# Nanobody mutations at the surface of a DUF3558 protein

The starting design was a 117-residue nanobody (VHH) modelled against a DUF3558 domain-containing protein from Kibdelosporangium aridum.

Target sequence: MTRRWVVSISALTFLAAGCAAENPPAAQPPGTNSSSASLPTSNTGQQSAPITAACPLLSNDDLTRLLNNGKDAKLTPTERKPEDDDGNKIYRCAYTRGGNTALELIAREFPATNGRSAASAIDSMGKSAKSKTTPVSGVGEAAVFYPTSDGTGVLLAGAKHSGDNVRLIALTGPKVLPQEKLTEVAAAVMARL

Starting nanobody: QVQLQESGGGLVEAGGSLRLSCLGSGLTFSFSITGWFRQAPGKEREFVASINWGDGSTNYADSVKGRFTISRDNAKNTVYLQMSSLKPEDTAVYYCAGLDFNLETVWGQGTQVTVSS

Predicted structure:
Amino acid sequence: MTRRWVVSISALTFLAAGCAAENPPAAQPPGTNSSSASLPTSNTGQQSAPITAACPLLSNDDLTRLLNNGKDAKLTPTERKPEDDDGNKIYRCAYTRGGNTALELIAREFPATNGRSAASAIDSMGKSAKSKTTPVSGVGEAAVFYPTSDGTGVLLAGAKHSGDNVRLIALTGPKVLPQEKLTEVAAAVMARL
Amino acid sequence: QVQLQESGGGLVEAGGSLRLSCLGSGLTFSFSITGWFRQAPGKEREFVASINWGDGSTNYADSVKGRFTISRDNAKNTVYLQMSSLKPEDTAVYYCAGLDFNLETVWGQGTQVTVSS
Repeated sequence: MTRRWVVSISALTFLAAGCAAENPPAAQPPGTNSSSASLPTSNTGQQSAPITAACPLLSNDDLTRLLNNGKDAKLTPTERKPEDDDGNKIYRCAYTRGGNTALELIAREFPATNGRSAASAIDSMGKSAKSKTTPVSGVGEAAVFYPTSDGTGVLLAGAKHSGDNVRLIALTGPKVLPQEKLTEVAAAVMARL
Repeated sequence: QVQLQESGGGLVEAGGSLRLSCLGSGLTFSFSITGWFRQAPGKEREFVASINWGDGSTNYADSVKGRFTISRDNAKNTVYLQMSSLKPEDTAVYYCAGLDFNLETVWGQGTQVTVSS
């Protein structure tokens, strides 16, 4: 058997388009709200810098410490070309060795409008899964874990609010990775957002 | 080349017990995690249990919690699955799998477990 592990991004693309059930226009009130400064004070979060790439959120040193018992897997983080989803970028980092992807991280941010929330985004991902899903605590405000649809891997996704936006990550890896280890990695990534 | 070999499968009556072994050979201490999976006829291969070689932490599928116990013996390069209170629904081919330190998966060939009612 070849030792190929293929990370499928398709489930994350569905989430990107369908997180809020595609209710686009209600979020665009024509009203002139030029002084929306009144909104920031209701949020208690110290917001991180904008998401501009995925690879900086999870280093090979992080993987060595958290997943690999201190052994360097000699992975090469490779930032893929960002995808655009209705004006919101989807960032992806592939962690590769010898042409094979060992893990993949997706990071994205989108407005929390039209019924989109951290919880609803994660619920939509769980409902789109073809397998049993498991709720996860400790990764943002909502998180879920499940086997990938091609049966070769596992996925953990988490989301939180950040100001008027939702920040969402998804981490995929080999099927043998336990939920708890993937949770530790995803929590570390979420803490940097 | 790292290899995994399962043993200990067989026929057992419902309510009975069985212990599976997964022996690693070659560069077996290059695994970070070893797990057990199973596949019933006509179904997808599903997770059963895993153990981390470094810290000894374990994880179980809900369907086997409280009945199955995964353990390891580092000196023998072996991971065990102790199965108790077996049900006919546990009938499957059981596979062990290891995640090496390159984060690549190695599968064993499988061992049949049949639970008669």

Residues are numbered sequentially along each chain, without an antibody numbering scheme. All structures were computed, so every effect on binding is a prediction and not a measurement.

The nanobody lay across two stretches of the target. The first, Pro174 to Lys181, was covered by binder Ile33 of CDR1, Asn59 of CDR2, Leu99 of CDR3 and the framework aromatics Phe37 and Trp107. The second, a loop running from Asn68 to Leu75, met binder Asn52, Phe101 and Leu103. Beside it, binder Asn102 hydrogen-bonded to target Arg97. Each trial mutated the parent, meaning the best design up to that point.

## 1. G35M, N52E and T105M

These three mutations were predicted to impair binding severely. In the parent, Asn52 in CDR2 hydrogen-bonded to target Asn69, while Gly35 in CDR1 and Thr105 in CDR3 grazed target Val176. The variant could not be placed reliably. Two long methionines may have crowded the surface, or glutamate may have disrupted the hydrogen bond, but the effects could not be separated.

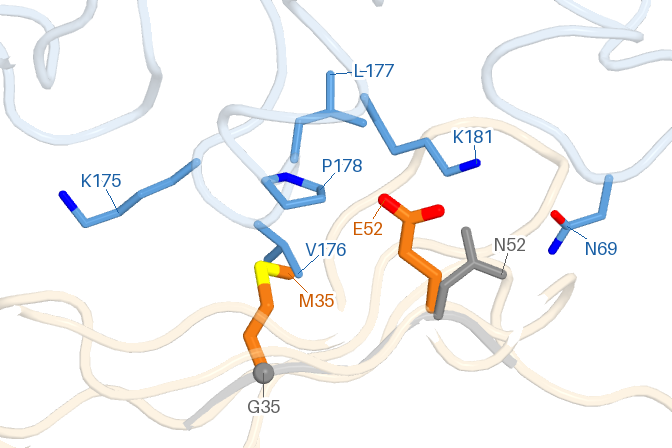
N52E and G35M laid onto the parent's pose near target Asn69 and Val176, with old side chains in gray, new ones in orange and target residues in blue. Dashes in these pictures mark polar contacts in a single prediction; only those that persist from model to model count as bonds in the text.

## 2. N59W

With N59W in CDR2, the modelled interface improved. Asn59 had rested on target Pro178 and hydrogen-bonded to Glu180. Tryptophan gave up that bond but lay against Pro178, Glu180 and Lys181. Its broad ring probably gained by covering the proline and the nonpolar portions of the two charged side chains. Elsewhere, binder Thr105 settled onto target Val176 and binder Ile33 left target Leu177. The variant became the parent.

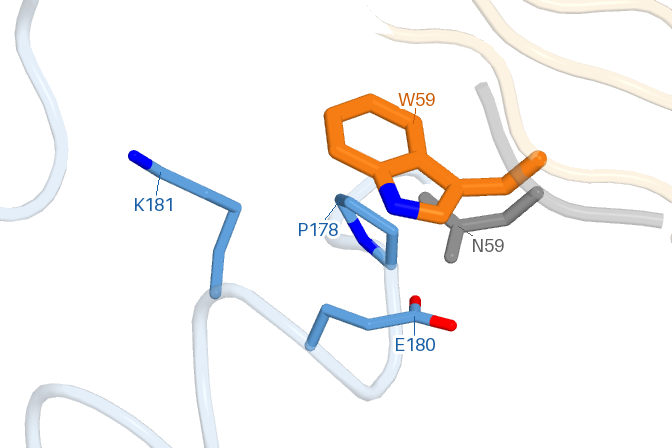
N59W beside target Pro178, Glu180 and Lys181.

## 3. L99V, F101T and T105N

Predicted binding was weaker after L99V, F101T and T105N, all in CDR3. Leu99 had spanned target Pro174, Val176 and Leu177, whereas the shorter valine reached only Pro174. Phe101 had leaned on target Asn68 and Lys71, with a backbone hydrogen bond to Asn68; threonine kept none of this and only brushed Arg97. Asn105 traded contact with target Val176 for a hydrogen bond to the Thr152 backbone. The salt bridge from binder Glu104 to target Arg97 also disappeared. Together, these losses apparently outweighed the new bond, and the parent was kept.

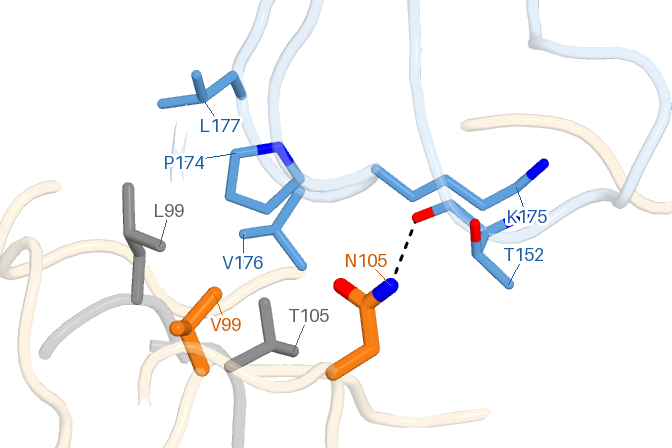
T105N and L99V with target Thr152, Pro174, Val176 and Leu177.

## 4. T105V

T105V alone produced a predicted loss. Both threonine and valine sat against target Val176, so the contacts did not explain the result. Because the two are similar in shape, the threonine hydroxyl may have been useful at this CDR3 position. The mutation was discarded.

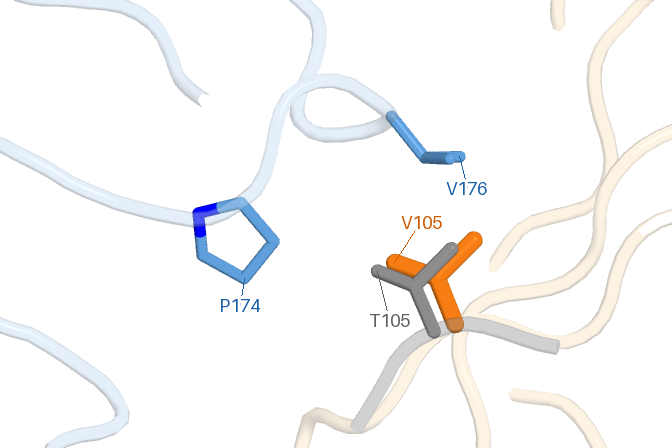
T105V next to target Pro174 and Val176.

## 5. S32P, G54Y and L103H

The modelled interface deteriorated sharply with S32P, G54Y and L103H. In the parent, the backbone of Ser32 in CDR1 hydrogen-bonded to target Asn69, which Gly54 in CDR2 lightly touched, and Leu103 in CDR3 lay against target Ala73 and Ala102. No dependable pose emerged for the variant. Proline constrains the backbone, tyrosine needs far more room than glycine, and histidine is a polar partner for two alanines; any of these could have contributed.

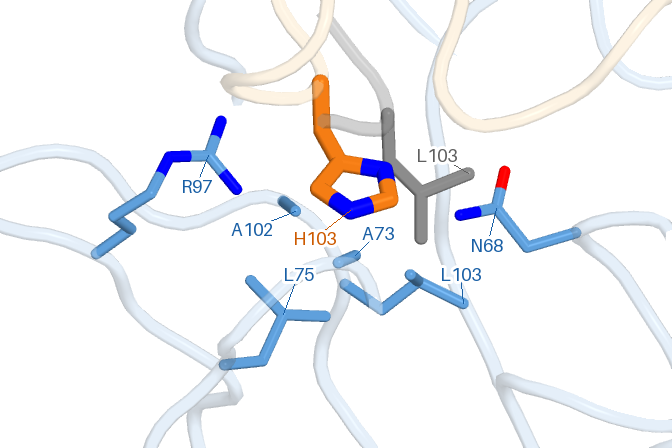
L103H superimposed on the parent's pose, near target Asn68, Ala73 and Ala102.

## 6. S32T

The modelled interaction got stronger with S32T. Threonine preserved the backbone hydrogen bond that serine had made to target Asn69, and added both a hydrogen bond and packing with Asn68. The extra methyl group may have filled a small space and oriented the hydroxyl toward this polar loop. S32T was carried forward.

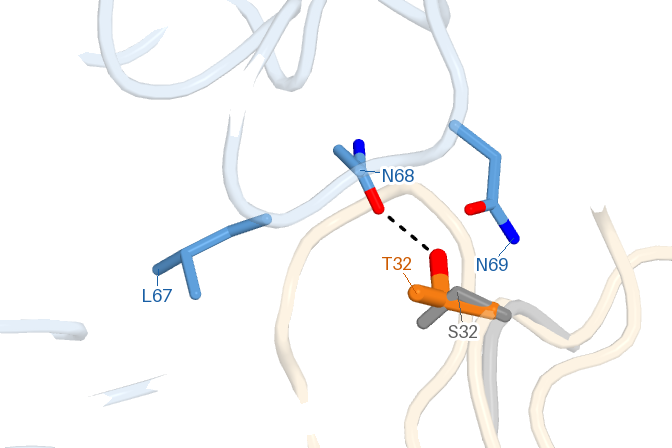
S32T alongside target Leu67, Asn68 and Asn69.

## 7. N102Y

N102Y left predicted binding essentially unchanged. Asn102 in CDR3 had packed against target Arg97 and formed a backbone hydrogen bond with it. Tyrosine lost the bond but spread over target Ala73, Lys74 and Arg97, so wider coverage seems to have offset the loss without surpassing it. The parent retained asparagine.

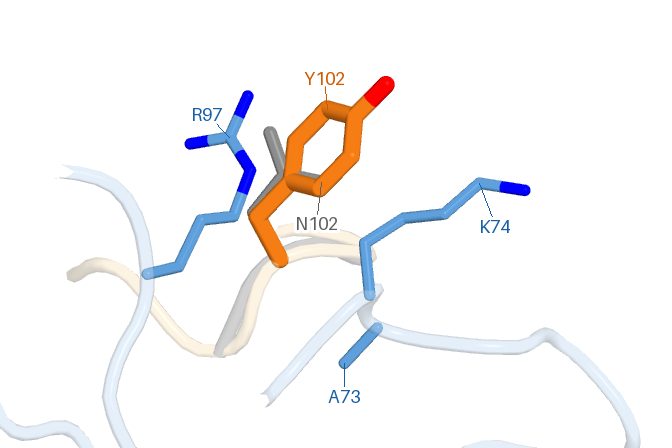
N102Y with target Ala73, Lys74 and Arg97.

## 8. N102F, E104N and T105V

A large predicted loss followed N102F, E104N and T105V. Phe102 covered the same target residues as tyrosine had, again without the backbone bond to Arg97. Neutral Asn104 could not keep the glutamate's salt bridge to Arg97 and merely grazed target Asn100. Val105 contacted target Pro174 in place of Val176, and binder Leu103 exchanged target Asn68 for Ala102. T105V had already been unfavorable alone, and removing both polar links to Arg97 plausibly added to the cost. None of the three was kept.

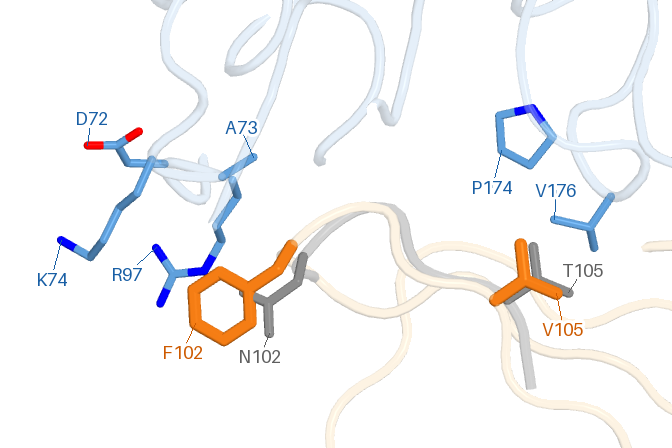
N102F and T105V near target Ala73, Lys74, Arg97, Pro174 and Val176.

## 9. I33V, F101H and T105S

The combination of I33V, F101H and T105S was predicted to improve binding. Val33 stayed on target Pro178, and His101 maintained the phenylalanine's packing on Lys71 and backbone hydrogen bond to Asn68. Ser105 only skimmed target Pro174 and Val176, having less contact than threonine. The new contacts arose elsewhere: binder Ala97 and Trp107 reached target Val176, and binder Leu103 reached target Leu67. Slightly smaller side chains may have let the nanobody sit closer, although no single mutation could be credited. All three entered the parent.

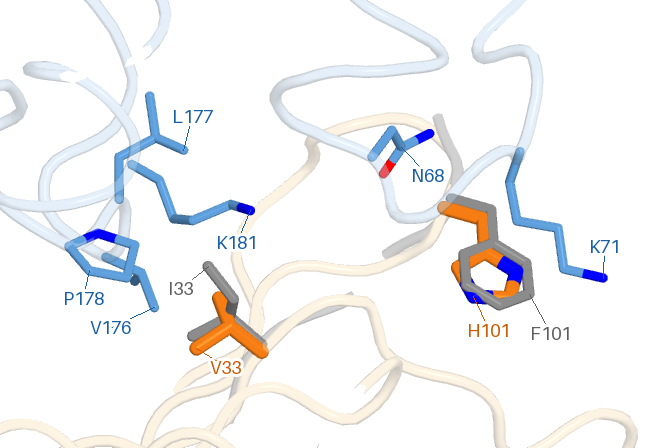
F101H and I33V with target Asn68, Lys71 and Pro178.

## 10. H101W

Predicted binding was much weaker with H101W. Tryptophan made the same contacts with target Asn68 and Lys71 as histidine, but its neighbors changed. Binder Leu103 lost target Leu67, Glu104 lost its salt bridge to target Arg97, and Asn102 replaced its backbone bond to Arg97 with a different hydrogen bond. The bulkier double ring may have displaced the adjoining part of CDR3. Histidine was retained.

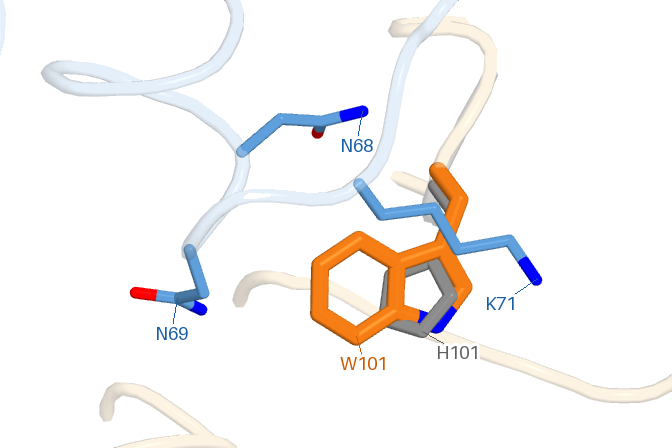
H101W beside target Asn68, Asn69 and Lys71.

## 11. V33Y, L99A and N102W

V33Y, L99A and N102W made the modelled interaction far weaker. Whereas Val33 had contacted only target Pro178, tyrosine also reached Leu67, Val176, Leu177 and Lys181 and hydrogen-bonded to the Leu67 backbone. Ala99, however, scarcely touched the hydrophobic patch that leucine had covered. Trp102 lay on target Ala73 and Arg97 without the backbone bond. Binder Thr32 lost its bond to target Asn69, and binder Ala97 and Leu103 lost their newly gained packing. The tyrosine's extra contacts evidently did not compensate, and the parent stood.

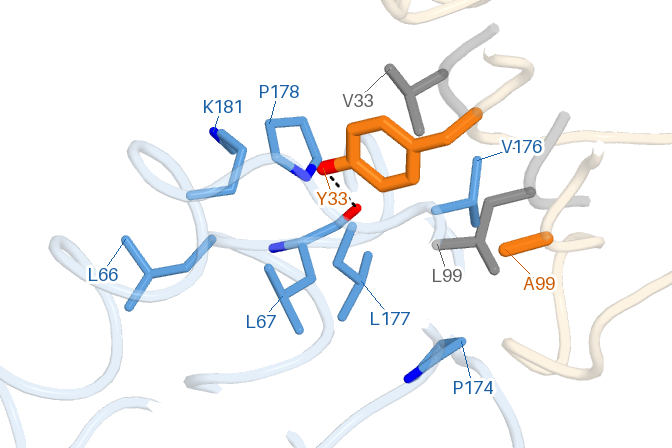
V33Y and L99A among target Leu67, Pro174, Val176, Leu177, Pro178 and Lys181.

## 12. E104D

E104D brought neither a predicted gain nor a clear loss. Aspartate, though one carbon shorter, formed the same salt bridge with target Arg97 as glutamate. This suggested that charge mattered more than reach at this CDR3 position. Glutamate stayed in the parent.

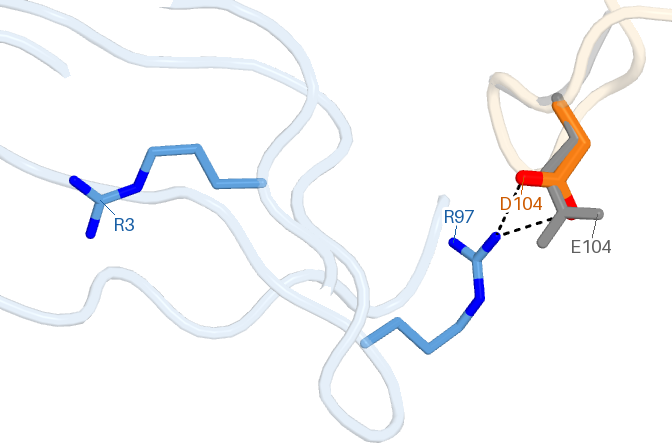
E104D with target Arg3 and Arg97.

## 13. N52V, A97V and N102D

With N52V, A97V and N102D, the modelled interface deteriorated markedly. In the parent, Asn52 hydrogen-bonded to target Asn69, Ala97 sat against target Val176, and Asn102 engaged target Arg97. The variant's position was too uncertain to assign contacts. Valine at 52 cannot make a side-chain hydrogen bond, valine at 97 may have been too bulky, and Asp102 added a charge near binder Glu104. Which mattered most remained unresolved.

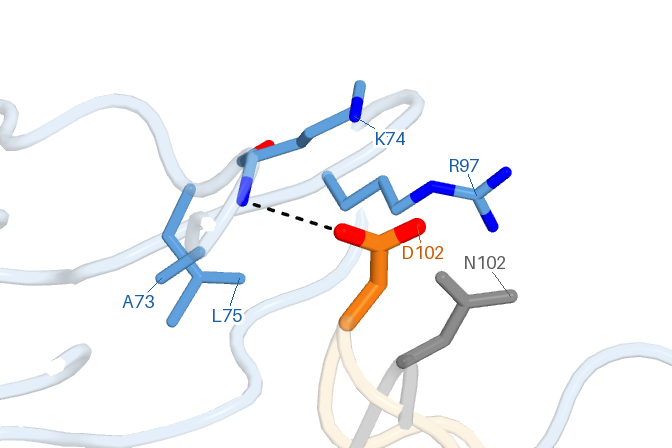
N102D near target Ala73, Lys74, Leu75 and Arg97.

## 14. V33I, T34M and L103G

V33I, T34M and L103G were predicted to impair binding greatly. Val33 had rested on target Pro178, Thr34 had no consistent target contact, and Leu103 had nestled against target Leu67, Asn68 and Ala73. The variant had no well-defined placement. Since earlier parents had accommodated Ile33, the other two mutations were likelier causes. The parent was unchanged.

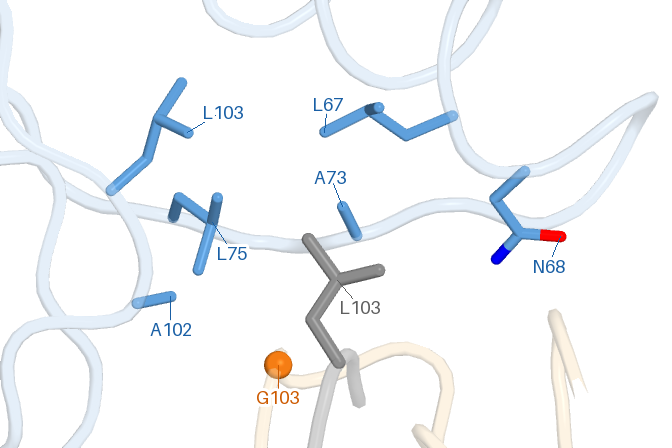
L103G with target Leu67, Asn68, Ala73 and Ala102.

## 15. L103G

On its own, L103G caused a severe predicted loss. Glycine removed the side chain that had contacted target Leu67, Asn68 and Ala73, and again no reliable pose was found. Leucine probably anchored CDR3 in this largely nonpolar recess, and glycine may also have loosened the loop. This mutation was enough to account for the preceding result, and it was not adopted.

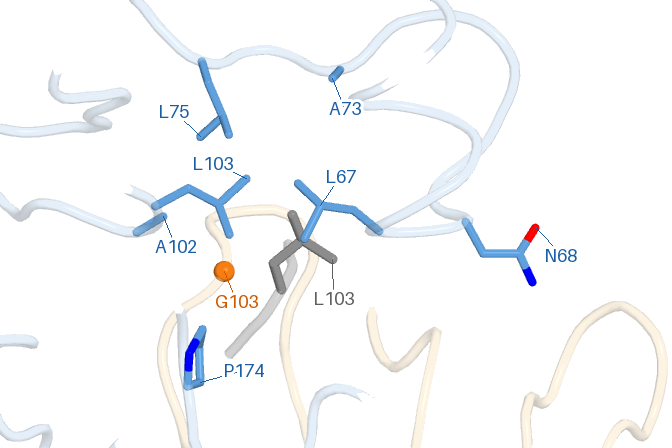
L103G surrounded by target Leu67, Asn68, Ala73, Leu75 and Ala102.

## The final design

The best design came from trial 9 and carried S32T, I33V, N59W, F101H and T105S. Its interface was modelled with confidence, and its predicted binding was far stronger than that of the starting nanobody.

Final nanobody: QVQLQESGGGLVEAGGSLRLSCLGSGLTFSFTVTGWFRQAPGKEREFVASINWGDGSTWYADSVKGRFTISRDNAKNTVYLQMSSLKPEDTAVYYCAGLDHNLESVWGQGTQVTVSS

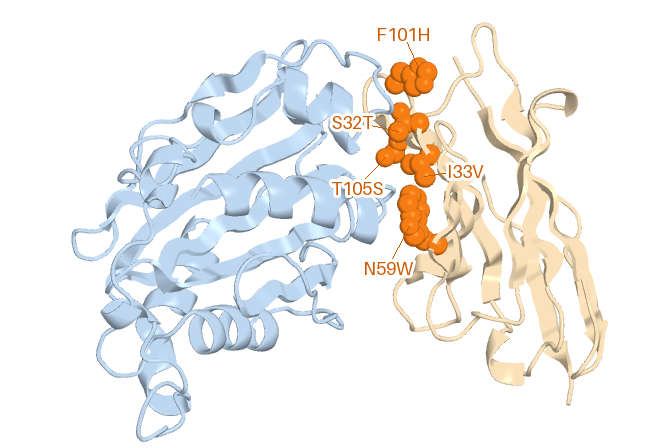
The final complex, with the target in pale blue, the binder in pale orange and side chains that differ from the start as orange spheres.

## What the predictions favor

On the target stretch from Pro174 to Lys181, the predictions favor nonpolar coverage. Binder Leu99 spanned Pro174, Val176 and Leu177, supported by Val33, Phe37, Ala97 and Trp107. Tryptophan at binder position 59 was preferred to asparagine over target Pro178, Glu180 and Lys181.

At the target loop around Asn68, they favor hydrogen bonds from binder Thr32, Asn52 and the backbone of residue 101, with a single ring at 101 against target Lys71. Binder Leu103 appeared to be a key hydrophobic anchor beside target Leu67 and Ala73. Target Arg97 paired equally well with glutamate or aspartate at binder position 104, while position 102 accepted asparagine or tyrosine. A small hydroxyl-bearing residue seemed to suit binder position 105.

The clearest substitutions to avoid are glycine at 103, tryptophan at 101 and valine at 105, each predicted to impair binding on its own. Shortening Leu99, replacing Asn52 and neutralizing Glu104 also accompanied predicted losses, but were tested only alongside other mutations.